# Editing a nanobody against an Enterococcus Mrr domain protein

Our target is a restriction endonuclease type IV Mrr domain-containing protein from Enterococcus.

Here is its sequence, possibly a single domain: MNELLTENEVVEIMMSYLNSQGYTIERYATTTQTGIDIEAFKNGNKICIEAKGATSSMKDSARYGKPFNDNQVKNHIGKAVVAALKVLNQECKDTISAIALPNNATHKKQINEIQTPLKQLGIKVFLVSKDNVLDYF

And here is our starting nanobody, numbered sequentially rather than by an antibody scheme: EVQLLESGGGEVQPGGSLRLSCAASGFTISEYMMHWYRQAPGKQREWVSTIIRIGSTFYAESVKGRFTISRDNAKNTLYLQMSSLRAEDTAVYYCARTDFERKKPLVWGQGTLVTVKP

Structure prediction before any mutation:
């Protein structure tokens, strides 16, 4: 049974996953101008993660508790890809640029449509469930 | 004032059990990610377990299946139930809260000592 994760919940699960992988979380924030949600380090290796949710985290949103539709997911992935590309442009060569998405059919289908170029650029993708993180590609 | 106070540490035989408590004041425990860390003598502090706001729990591989993190929101208290204890679990155990400020580290308690006799 897939749960509808907000972006903040995806961030919290990813931070817990990174701890389990031996990372130290340096920074996390709600996105304002930068587009980076998590910054962490392990043995001098940096990872920057842009996260997207499956539903709104804003309690007064008309869509609170409802899944994002196909067009909304497309826009969110597009923004995440731009943020991930900026990390590759701004950071040193050893920095991992990653996108974390809810593990559901809509997000998975759309990220699969751009998998090959993301892999060639070295942008990692994680798929996130309530209790699990899949290192997808 | 934000405070975290650990208790429940002590000496235990290998294979034994202990429950650690962390009483929180100055904030509502269910509104934050909460953690247990430990530090063995001469070693760096290491992550043990996390409970996130929606209640999902995560564990270091070395403790998975033996330790359980939980919280009692009515008592504003975090717990670590430890079972099947081993000598390598000997450490000072710290309760910690994630700070939502971007540059702030974790907020820490003062620690409680757990000694598993050799």

Every structure and outcome we discuss is computed, and none is measured in an assay.

## 1. R53→N/T98→F/D99→M

By the model's account, R53→N/T98→F/D99→M severely compromises binding relative to the starting nanobody, our first working design. Consider what is replaced. Binder R53, in CDR2, lies against target E12, making a salt bridge and a backbone hydrogen bond. In CDR3, T98 rests on target Y28, and the D99 backbone hydrogen-bonds to it. The variant cannot be placed reliably, and we cannot single out a culprit.

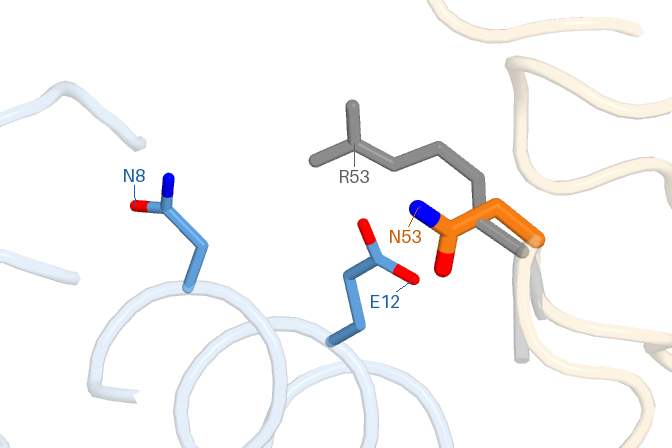
R53→N near target N8 and E12, overlaid on the earlier pose, with the old side chain gray, the new one orange and target residues blue. These views use one predicted model apiece and draw its polar contacts as dashes; only those that persist from model to model count as bonds in the text.

## 2. H35→Q/I52→K/F58→N

Next we evaluate H35→Q/I52→K/F58→N, which is predicted to bind far more weakly than the working design. Binder H35 only grazes target N19, but I52 sits against target E12 and I13, and F58 against I13 and S16. Polar replacements plausibly spoil the hydrophobic packing around I13, though we have no dependable structure to check.

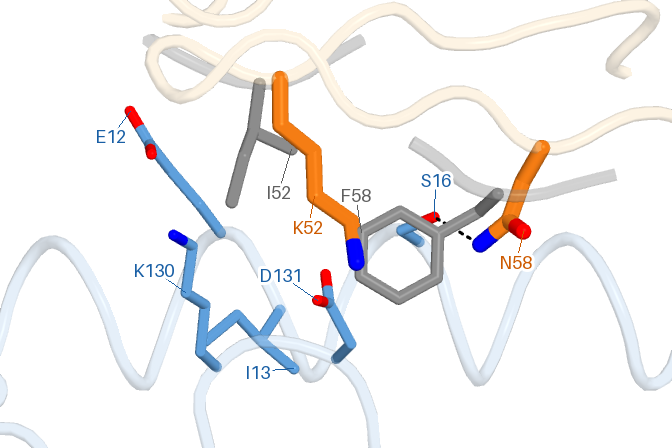
F58→N/I52→K with target E12, I13, S16, K130 and D131.

## 3. T50→E/D99→R

One would expect the T50→E/D99→R variant to bind much more weakly. Binder T50 brushes target S16 and N19, where a longer, charged glutamate may fit poorly. Meanwhile, arginine reverses the charge at position 99, whose backbone bonds to target Y28. Either could matter, and the new arrangement is uncertain.

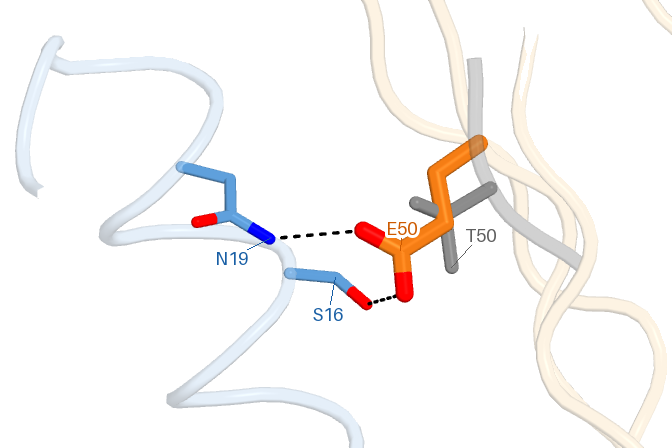
T50→E beside target S16 and N19.

## 4. S56→T/D99→P

In the prediction, S56→T/D99→P appears to compromise binding. Binder S56 hydrogen-bonds to target D131 and the backbone of K130, and threonine's extra methyl might crowd that loop. Proline restricts the backbone and lacks an amide hydrogen, so it could disturb the bond from position 99 to target Y28. Without a trustworthy pose, both ideas remain inferences.

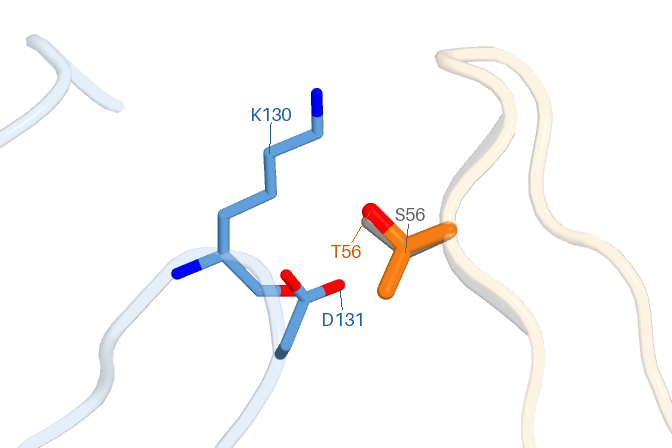
S56→T, overlaid on the earlier pose, with target K130 and D131.

## 5. R53→Y

Now take R53→Y, a single edit computed to bind far more weakly than the working design. Tyrosine is large, but it has no positive charge to offer target E12. The model finds no convincing placement for this variant, which suggests that bulk cannot substitute for arginine's salt bridge.

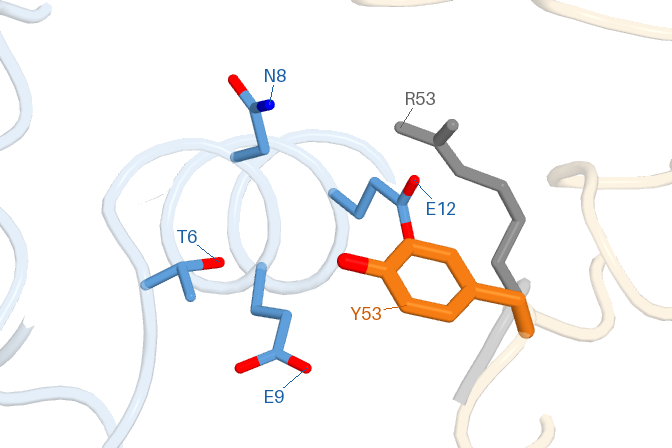
R53→Y among target T6, N8, E9 and E12.

## 6. R53→H/F58→L

We would expect R53→H/F58→L to hold the target much less tightly. Histidine is shorter than arginine and mostly neutral, so it is probably a poor partner for target E12. Leucine stays hydrophobic but offers target I13 and S16 less surface than phenylalanine. The variant's contacts are unresolved, and we keep the starting nanobody.

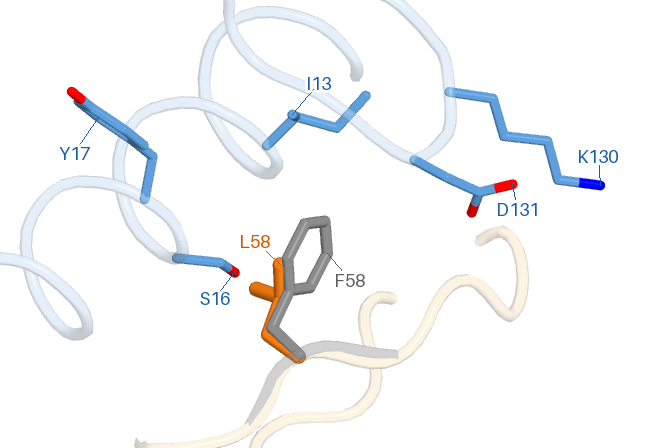
F58→L, overlaid on the earlier pose, with target I13, S16, Y17, K130 and D131.

## 7. T98→N

According to the model, T98→N boosts binding. Threonine simply rests against target Y28, whereas asparagine keeps that contact and adds a hydrogen bond. Its amide can both donate and accept, so the new bond is a reasonable explanation. The gain comes even though binder K103 now approaches the similarly charged target R27. This variant becomes our working design.

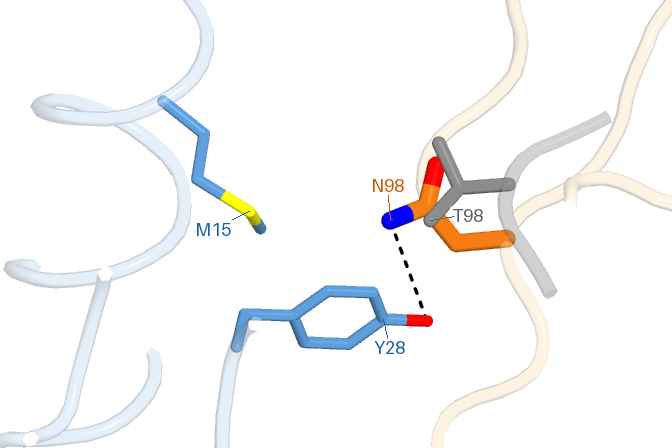
T98→N beside target M15 and Y28.

## 8. F58→I/F100→M

We turn to F58→I/F100→M, predicted to bind far more weakly than the new working design. There, binder F58 covers target I13 and S16, while F100 lies against target E12, Y28 and T30. Both replacements are hydrophobic, so shape may matter at one or both sites. With no reliable pose, we cannot say more.

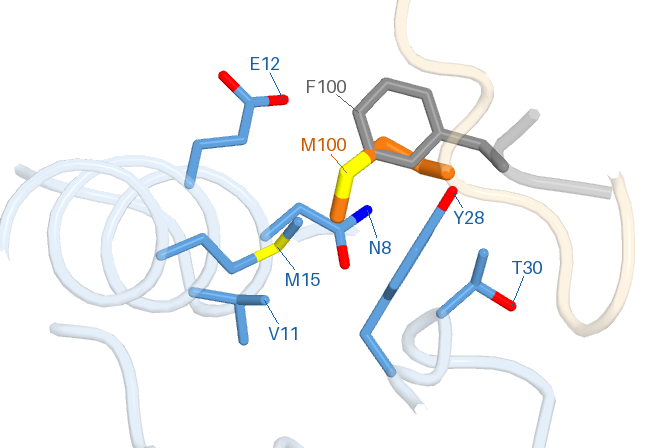
F100→M with target N8, V11, E12, M15, Y28 and T30.

## 9. R53→N

One would expect R53→N, applied alone to the working design, to bind more weakly. Asparagine only skims target E9 and E12, and both the salt bridge and the backbone hydrogen bond to E12 disappear. Together with the tyrosine result, this suggests that position 53 needs reach and positive charge. We keep arginine.

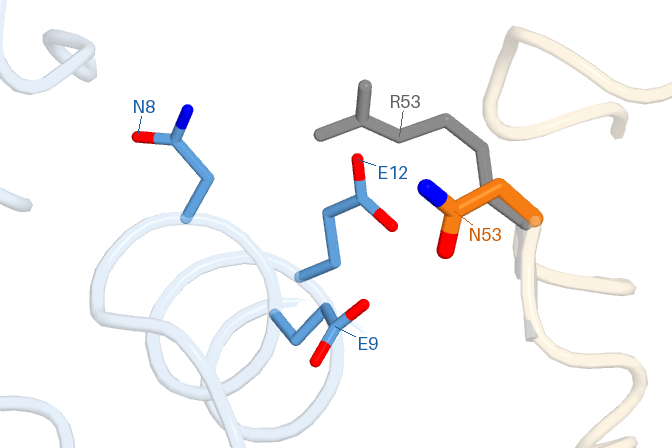
R53→N near target N8, E9 and E12.

## 10. F100→V/R102→K

By the calculation, F100→V/R102→K appears to boost binding. The contacts do not explain why. Binder F100's packing against target E12, Y28 and T30 gives way to valine's glancing contact with Y28 and Q33. Binder R102 grazes those last two residues, while lysine has no consistent partner. We carry both edits forward without knowing which helps.

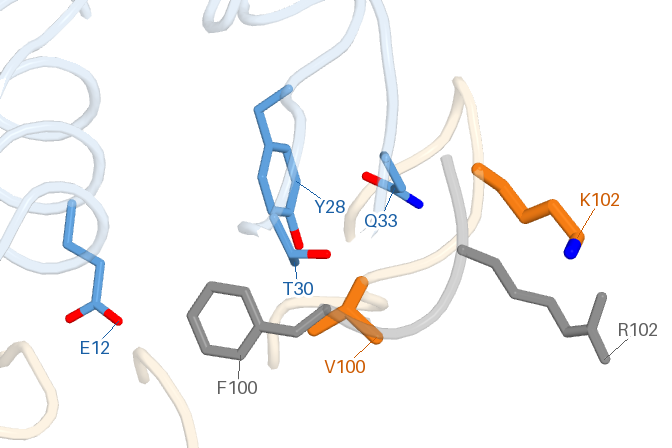
F100→V/R102→K with target E12, Y28, T30 and Q33.

## 11. S56→M/F58→L/N98→D

We evaluate S56→M/F58→L/N98→D, and its modelled binding is far weaker than the working design's. Methionine removes the small hydroxyl side chain beside target K130 and D131, leucine removes the ring over target I13 and S16, and aspartate brings a charge to the position touching target Y28. Each is a plausible cost, but the variant has no well-defined placement.

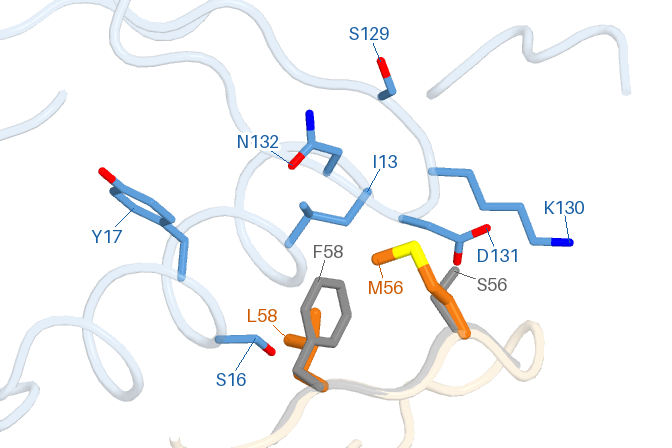
F58→L/S56→M, overlaid on the earlier pose, with target residues including I13, S16, K130 and D131.

## 12. V100→D/K103→G

We would expect V100→D/K103→G to bind more weakly than the working design. Aspartate loses valine's light contact with target Y28 and Q33. Binder K103 has no regular partner, whereas glycine brushes target E26 and R27, and binder K102 now leans on target A29. Perhaps a negative charge at position 100 is unwelcome near target E12, but the edits are not separated. Neither is kept.

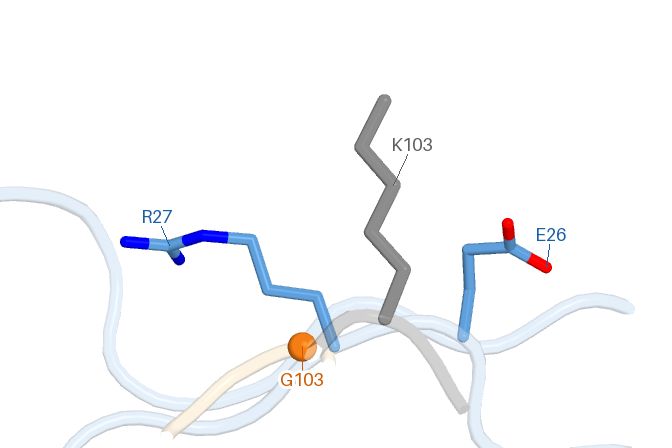
K103→G near target E26 and R27.

## 13. E31→D/K102→T/K103→G

In the model, E31→D/K102→T/K103→G strengthens binding. None of the replaced residues touches the target consistently, and neither does the new D31 in CDR1. Binder T102 lightly meets target T30 and Q33, and G103 grazes target Y28 and T30.

The firmer contacts appear next door: binder V100 settles against target E12 and Y28, and binder E101 hydrogen-bonds to target N8. Smaller residues may let CDR3 seat differently. Since K103→G also occurs in variant 12, it is no guarantee of improvement. All three edits enter the working design.

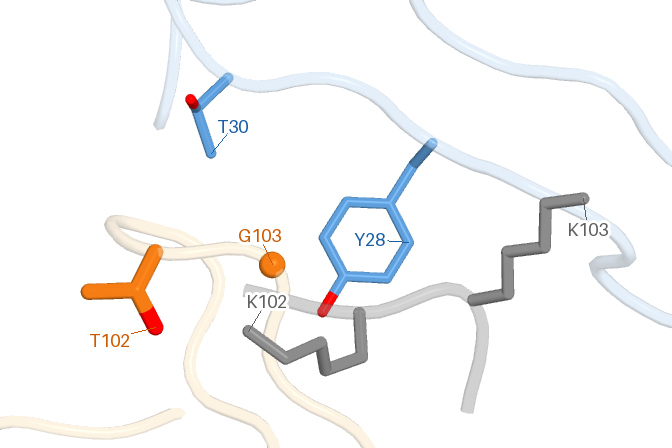
K102→T/K103→G with target Y28 and T30, the old binder overlaid on the new pose.

## 14. P105→G

Now consider P105→G, predicted to bind about as strongly as the working design. Neither residue at position 105 keeps contact with the target, yet the loop's interactions shift. Binder G103 gains a backbone-to-backbone hydrogen bond with target Y28, and K104 meets target R27. In exchange, binder V100 loses its packing against target E12 and Y28, and E101 its bond to target N8. These changes seem to cancel, and proline stays.

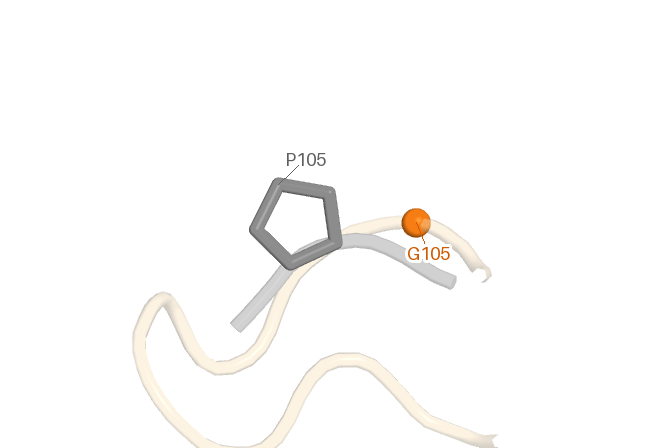
P105→G, the old binder overlaid on the new pose, with no target residue close enough to draw.

## 15. R53→H/I54→A/E101→D

One would expect R53→H/I54→A/E101→D to bind far more weakly. Every edit shortens an engaged binder side chain: R53 pairs with target E12, I54 lies against target E9 and K130, and E101 bonds to target N8. Lost reach and the loss of arginine's charge are likely costs, though the variant's pose is too uncertain to confirm this.

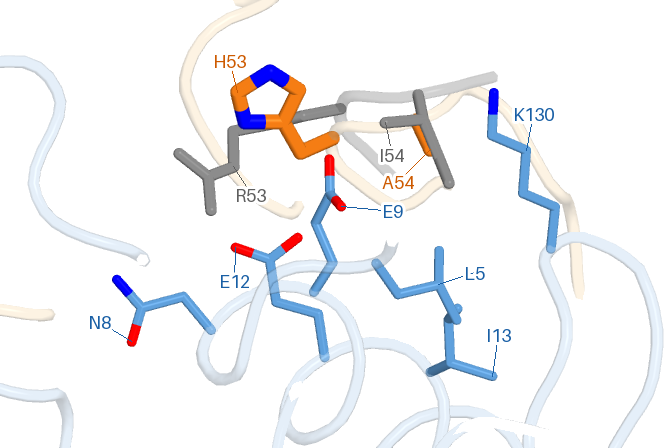
R53→H/I54→A with target L5, N8, E9, E12, I13 and K130.

## What the predictions favor

The best design is variant 13, carrying E31→D/T98→N/F100→V/R102→T/K103→G. It is predicted to bind far better than the start, with moderate confidence in the modelled interface.

Here is its sequence: EVQLLESGGGEVQPGGSLRLSCAASGFTISDYMMHWYRQAPGKQREWVSTIIRIGSTFYAESVKGRFTISRDNAKNTLYLQMSSLRAEDTAVYYCARNDVETGKPLVWGQGTLVTVKP

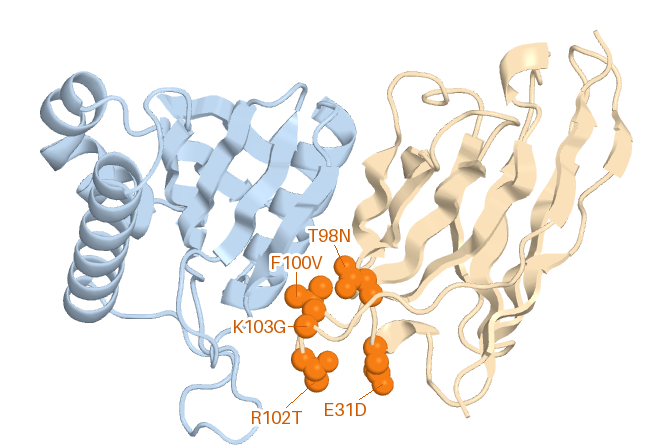
The whole final complex, with the target pale blue, the binder pale orange and side chains that differ from the start as orange spheres.

So what does this target want? The predictions favor preserving CDR2, most clearly the long, positive R53 opposite target E12. They also favor hydrophobic I52 and I54 and aromatic F58 along the target helix, and a small, polar S56 beside target K130 and D131, although that evidence comes from combined edits. Binder M33 and W47 also lie against the helix, but remain untested.

CDR3 has more room for change. Here the predictions favor a neutral amide at position 98 to bond with target Y28 and, as a group, a compact hydrophobic V100, E101 reaching target N8, and small residues at 102 and 103. They argue against replacing R53 and, more tentatively, against polar residues at 52 and 58, losing the ring at 58, replacing D99, or adding negative charge at 50, 98 or 100.